# Fitting a minibinder to a helix of lysines, arginines and alanines

How does a small protein grip a helix that mixes long, positively charged side chains with short, nonpolar ones? Lysine and arginine offer a charged tip and a greasy stem, while alanine offers only a methyl group. That is the problem posed by this site, near the C-terminus of a YpoC-like domain-containing protein from Bacillaceae.

Target sequence: MKEMTLSIPLQLKDPFFFPDLKVRVDTSHIIPYEPFFAYEILYFNEESPGSLPWVDHEYFINNILKSWREGEECLKTLFNKRSKDTLPLMKKSIAQAYMLLYWSNSMPVILNSDITPIDSLSIKPVNAGERMSFIRINPTLFHSFVQLSQLFVEQHKQYAKSLALKRAREN

Starting minibinder, 68 residues: PSLPEIIKSLKQQPLDVFIEIVDYLMEHDDKAFWEAVSIIMQSVATNDEDKLRSLLSRIEAIKKEFLG

Here is the predicted structure of the unmutated complex.
């Protein structure tokens, strides 16, 4: 296990995900949500993460979507039981939605809307910025979970369309 | 029209036609959307005349249902 303590870069300054100014990253075994946006943290701190999910996005997006489907089933159960334990999995799922959004556009996640707001992305769901903002403000509401699920479906289709168009252009 | 003429017409159609078809399917028929994407992503399948003909027939049926 090889850990580094790194500063939260300006691109990822966001109290919802990072209440502290520094975070620990396991550089020997990078997991995109432990900490949140581990690849971006390393990248923006000028450390080499090896693979860049926004370059090799097909592999990494497929993994995020698989993880999301597992999390979605778990969240359905938790919300059906009216459990108070939905927030940690909702935070992870919201982070994964940012990864899907930005990586689909061949970009690292940028949480700072002054730099690259969601609505500036080329492929995105309709009103994605407003919908994500609502979800982040209300992360324990069932309606936010429903909206988040819809964002995943919509962005997955947009990404799949983007891949198909790229393949058609290449012959 | 004959199948060779249909294929020739499709090859002459620019990416814009594929975008319109995919966008239409995305909003109206998820199954057809994923089939179209799958066919394009499998490069061998883009030369499969039966699959192309089936996809076009499905798209025409969808357009007729919603436009007619």
């Amino acid at each position: 296990m090889k850990e580094m303590t790194l500063s939260i870069p300006l691109q990822l300054k966001d109290p919802f995900f990072f209440p502290d100014l520094k975070v620990r990253v396991d550089t020997s075994h990078i997991i995109p949500y432990e900490p949140f946006f581990a690849y971006e943290i390393l990248y923006f701190n000028e450390e080499s993460p090896g693979s860049l999910p926004w370059v090799d996005h097909e592999y990494f997006i497929n993994n995020i979507l698989k993880s999301w489907r597992e999390g979605e089933e778990c969240l359905k159960t938790l919300f059906n039981k009216r459990s108070k334990d939905t927030l940690p999995l909702m935070k992870k799922s919201i982070a994964q939605a940012y990864m899907l959004l930005y990586w689909s556009n061949s970009m690292p996640v940028i949480l700072n809307s002054d730099i690259t707001p969601i609505d500036s992305l080329s492929i995105k769901p309709v009103n994605a910025g407003e919908r994500m903002s609502f979800i982040r403000i209300n992360p324990t509401l069932f309606h936010s979970f429903v909206q988040l699920s819809q964002l995943f479906v919509e962005q997955h289709k947009q990404y799949a369309k983007s891949l198909a168009l790229k393949r058609a252009r290449e012959n | 029209p004959s199948l060779p003429e249909i294929i020739k017409s499709l090859k002459q159609q620019p990416l814009d036609v594929f975008i319109e078809i995919v966008d239409y399917l995305m909003e109206h028929d998820d199954k057809a959307f994923w089939e179209a994407v799958s066919i394009i992503m499998q490069s061998v399948a883009t030369n499969d005349e039966d699959k192309l003909r089936s996809l076009l027939s499905r798209i025409e049926a969808i357009k007729k249902e919603f436009l007619g």

Every structure and binding outcome here is predicted, and none is measured. Each candidate makes one or two swaps in the working design, meaning the best binder so far.

## Around the target's arginines

Given L15->W in the binder's first helix, the model expects essentially unaltered binding. The leucine rests against target R169, and the larger tryptophan also reaches L165 and A168. Touching more of the target brings no clear benefit here, so the working design keeps L15.

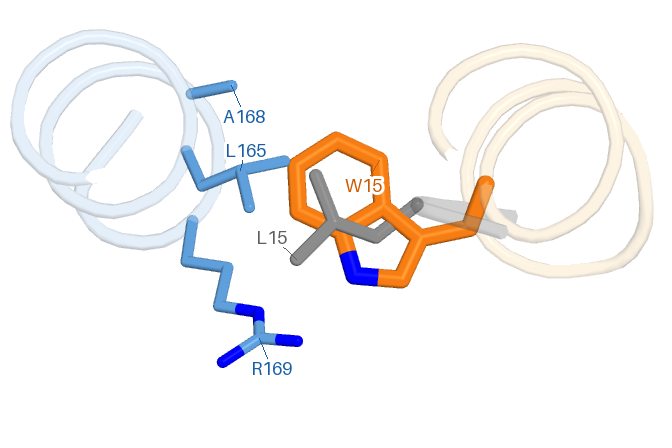
L15->W, with the old side chain in gray, the new one in orange and target residues L165, A168 and R169 in blue. Only one of the repeated predictions is pictured each time, with dashes for its possible hydrogen bonds; a bond that most other predictions lack is treated as absent in the text.

In the candidate with M41->E and N47->D, the predicted bond with the target is stronger than in the working design. M41, on the binder's second helix, lies against target L163, A164 and R167. Glutamate trades that packing for a salt bridge, a pairing of opposite charges, with R167. Binder position 47 sits in a loop and has no lasting contact as either residue. The salt bridge is a plausible explanation, but the swaps arrive together and neither can take the credit alone. Both are carried forward.

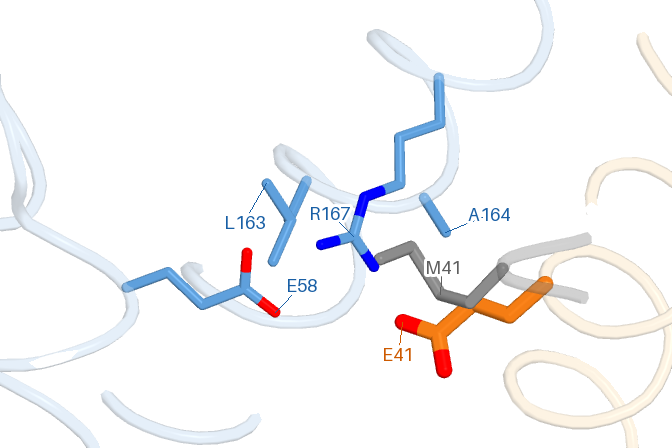
M41->E with target residues E58, L163, A164 and R167.

## The first helix and the face beside it

The P14->I swap greatly enhances predicted affinity for the target. Neither residue makes a steady contact with it, and the changes appear elsewhere. Binder K11 gains a hydrogen bond to target N171, binder V44 gains a backbone hydrogen bond to the same residue, and binder F18 settles against target A164. Binder L15, meanwhile, loses a contact with target L165.

Proline restricts the backbone and lacks the amide hydrogen used in helical hydrogen bonds, so replacing it may let the first helix sit differently. I14 joins the working design.

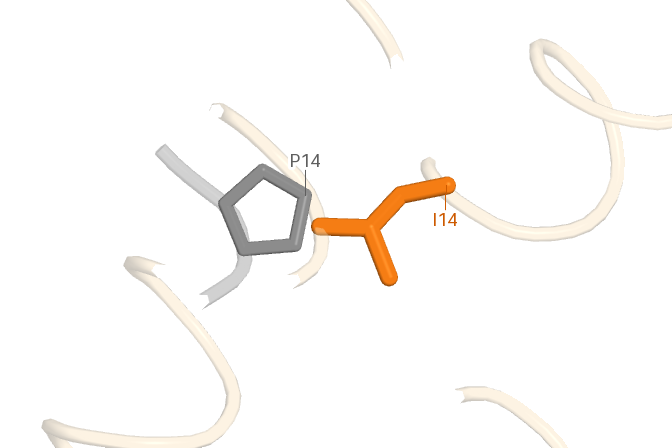
P14->I, with no target residue near enough to be drawn.

Next comes a binder carrying K11->T and W34->K, which is predicted to fall far short of the working design. The short threonine loses K11's hydrogen bond and only grazes target N171. On the second helix, W34 covers target H156, K157 and A160, whereas lysine finds no stable partner and brings positive charge to an already positive site. Binder D30 also stops packing against target K157. Either swap could be costly, and neither is kept.

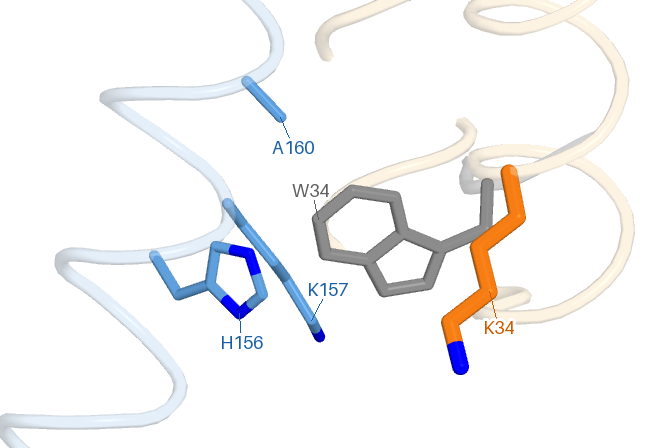
W34->K with target residues H156, K157 and A160.

With I19->Q in the first helix, the model expects binding to stay about the same. Glutamine preserves the isoleucine's contact with target L165 and adds a hydrogen bond to R169. A polar group must give up water to make such a bond, which may cancel the gain. I19 stays.

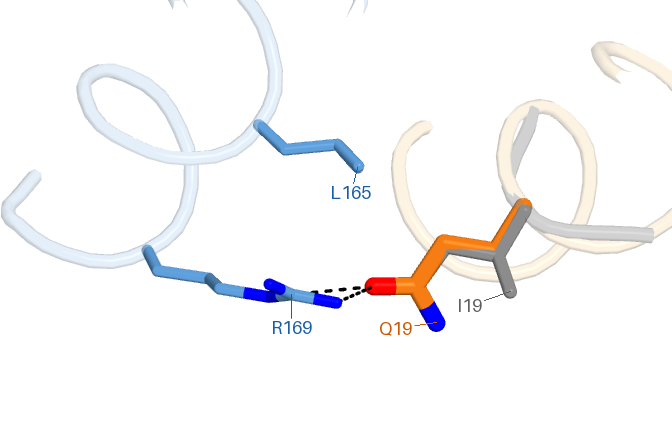
I19->Q with target residues L165 and R169.

## Around target K157

In the D30->W variant, modelled binding is weaker than in the working design. D30, on the second helix, both lies against target K157 and forms a salt bridge with it. Tryptophan still touches K157 and extends to target V153, but it cannot pair with the charge. The extra nonpolar contact seems a poor exchange, and D30 is retained.

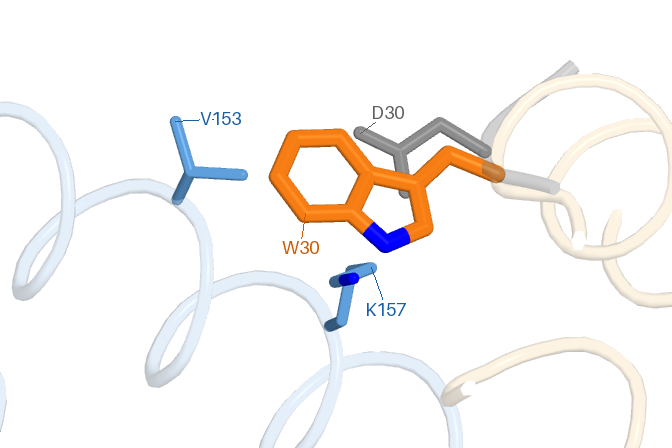
D30->W with target residues V153 and K157.

The H28->V swap is roughly neutral for predicted affinity. This first-helix position has no regular contact with the target as histidine or as valine, which fits the lack of effect. The working design is unchanged.

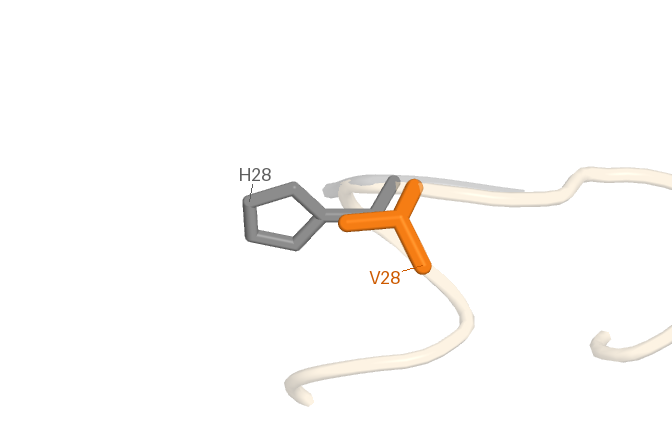
H28->V, with no target residue close enough to appear.

A binder carrying F33->W underperforms the working design by a wide margin in predicted binding. From the second helix, F33 leans on target K157 and K161, while tryptophan holds only K157. The disturbance also spreads: binder M26 loses its backbone hydrogen bond to target K157, binder D30 its packing there, and binder F18 its contact with target A164. Binder L15 does gain a contact with target R169. The larger ring probably fits badly enough to shift its neighbors, and the swap is dropped.

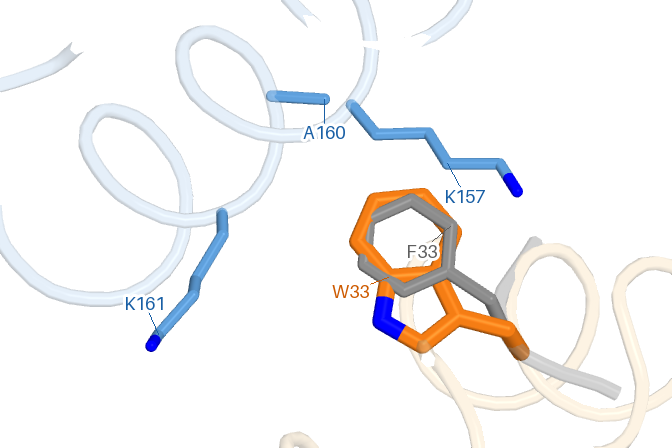
F33->W with target residues K157, A160 and K161.

Given W34->D, the model expects diminished binding. A negative charge might seem suited to the neighborhood of target K157, but the short aspartate makes no steady contact, and the tryptophan's cover over H156, K157 and A160 is gone. W34 stays.

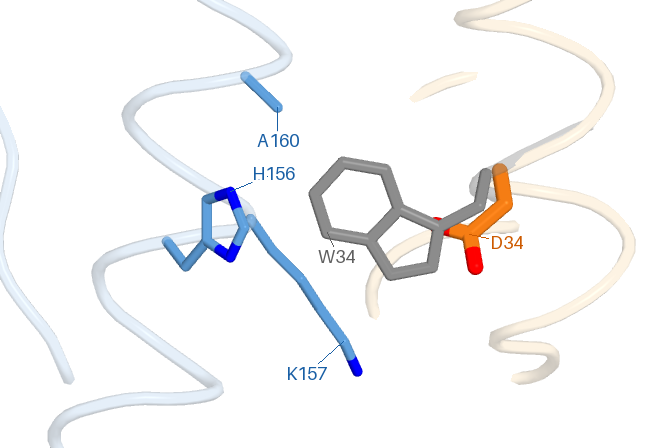
W34->D with target residues H156, K157 and A160.

In the W34->Q variant, the computed bond with the target is also weaker than in the working design. Glutamine is longer than aspartate and uncharged, yet it too loses hold of target H156, K157 and A160. This suggests that the missing ring, more than any particular charge, is the trouble. The swap is discarded.

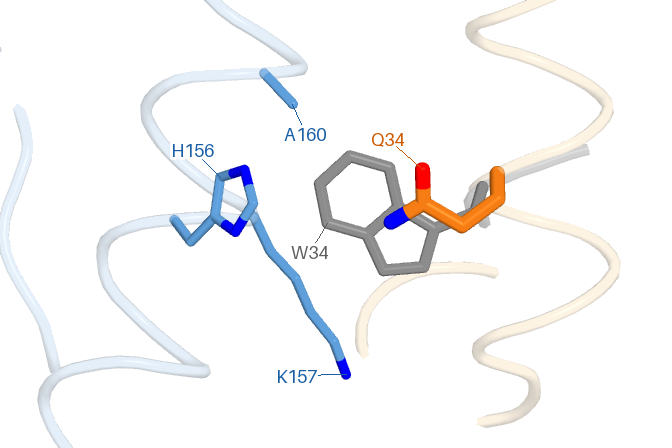
W34->Q with target residues H156, K157 and A160.

## The third helix, then the target's lysines

The K51->V swap leaves predicted affinity about where it was. Position 51 lies on the binder's third helix, and neither side chain engages the target, so removing this positive charge apparently matters little. The working design keeps K51.

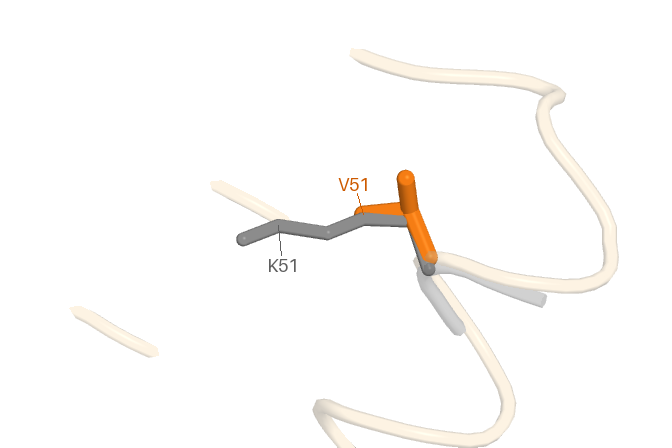
K51->V, with no target residue within drawing range.

The candidate carrying V22->Y trails the working design in modelled binding. V22, on the first helix, sits against target K161, and tyrosine touches L165 as well. The contacts alone do not explain the decline, though a bulky ring with a polar hydroxyl may be awkward in a space that suits valine. V22 remains.

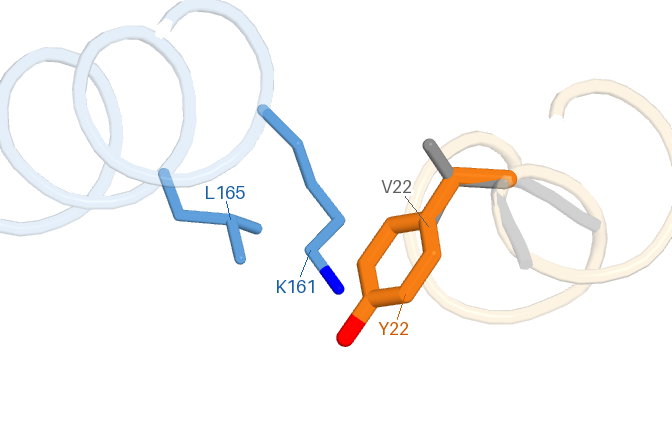
V22->Y with target residues K161 and L165.

With F33->E, the model expects sharply diminished binding. Glutamate lies against target K157 but loses K161, and it forms a salt bridge with neither. Since tryptophan also loses K161, the likely lesson is that phenylalanine has the size and nonpolar surface to span these lysines' stems. F33 is kept.

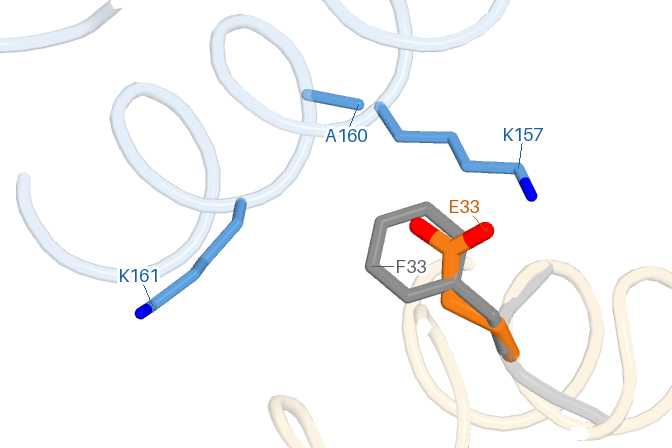
F33->E with target residues K157, A160 and K161.

In the variant combining D30->Q and W34->D, predicted binding is far weaker than in the working design. Q30 still rests on target K157, but a hydrogen bond replaces the salt bridge. D34 again gives up the tryptophan's contacts, while a salt bridge between binder E41 and target R167 reappears. The drop is larger than with W34->D alone, which suggests that D30's charge matters, at least once the tryptophan is gone. Neither swap is adopted.

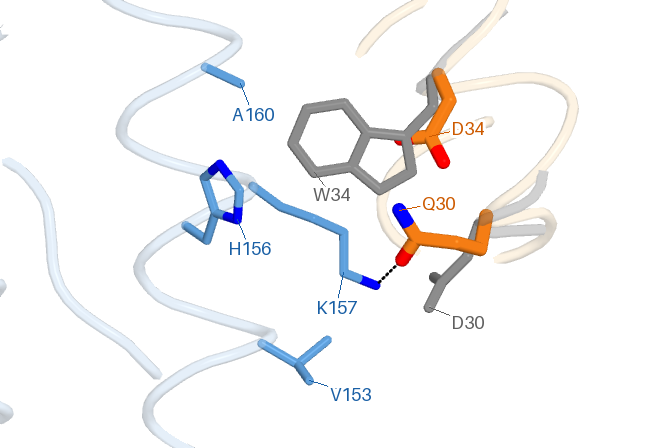
D30->Q and W34->D with target residues V153, H156, K157 and A160.

## The target's alanines and the binder's N-terminus

Together, F18->L and I40->F greatly reduce predicted affinity. F18, on the first helix, covers target A164 and L165, whereas leucine merely brushes L165. On the second helix, I40 meets target A164, and phenylalanine reaches A168 too. Binder E41 regains its salt bridge with target R167, but binder K11 loses its hydrogen bond to target N171, and binder V44 comes away from target R167 and A168. Moving the ring from one helix to the other seems to unseat this end of the interface, though the blame cannot be divided. Both swaps are dropped.

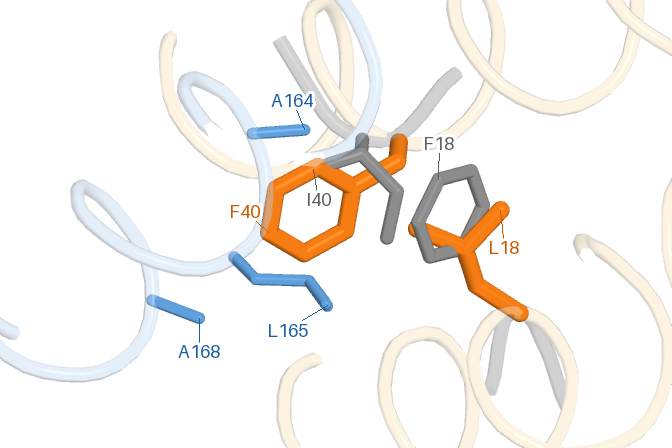
I40->F and F18->L with target residues A164, L165 and A168.

A binder carrying P1->S roughly matches the working design in predicted binding. Its first residue lies in a loop and makes no persistent contact with the target in either form. P1 stays.

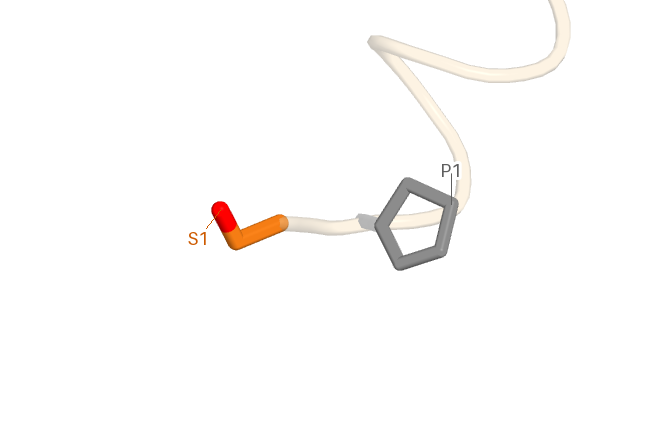
P1->S, with the old binder laid onto the new pose and no target residue near enough to be drawn.

Given I40->K, the model expects diminished binding. Lysine leaves target A164 and touches A168 instead. As in the candidate containing F40, binder E41 pairs with target R167, while binder K11 loses target N171 and binder V44 loses its packing on R167 and A168. The repeated pattern suggests that a compact, nonpolar side chain at position 40 helps keep these residues in place. The swap is not kept.

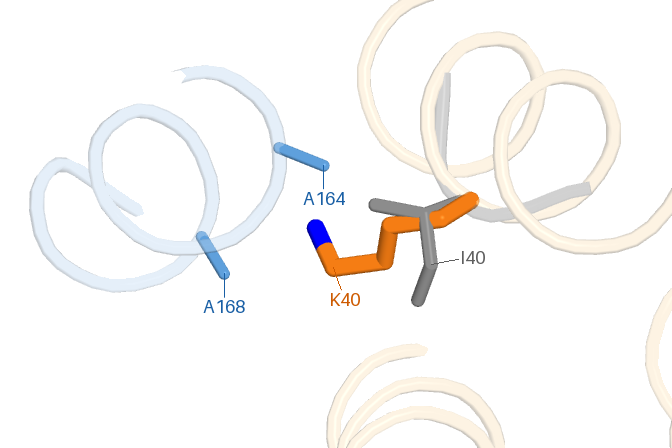
I40->K with target residues A164 and A168.

## The whole interface

The best design overall carries P14->I, M41->E and N47->D. It is predicted to bind far better than the starting minibinder, and its interface is modelled with confidence.

Final sequence: PSLPEIIKSLKQQILDVFIEIVDYLMEHDDKAFWEAVSIIEQSVATDDEDKLRSLLSRIEAIKKEFLG

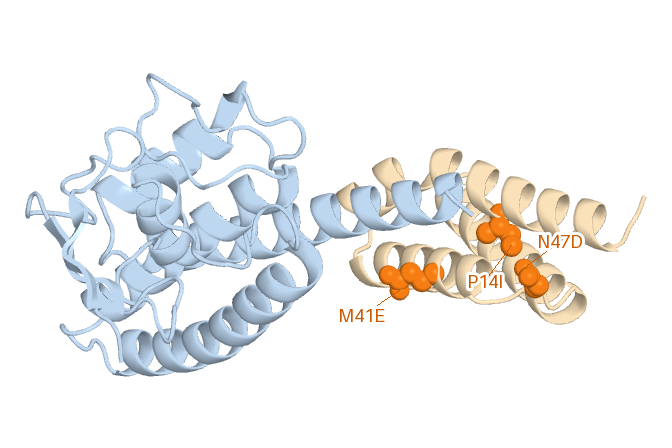
The final complex, with the target in pale blue, the binder in pale orange and the side chains that differ from the start as orange spheres.

None of the changed residues makes a steady target contact in this final model. Even E41's salt bridge comes and goes between candidates. The largest predicted gain, from isoleucine in place of proline at position 14, appears to act indirectly.

Around target K157 and K161, the predictions favor a binder that serves both parts of a lysine. Acidic D23 and D30 pair with the charged tips, while a small V22, a flexible M26 and the rings of F33 and W34 supply packing. Farther along, they favor nonpolar L15, F18, I19 and I40 over target A164, L165 and A168, with binder K11 and V44 hydrogen bonding to target N171.

The predictions argue against larger rings at binder positions 22, 30 and 33, polar replacements for W34, and charges at 33 or 40. Positive as this site is, they favor keeping acidic groups beside the binder's aromatic rings, with the rings themselves left in place.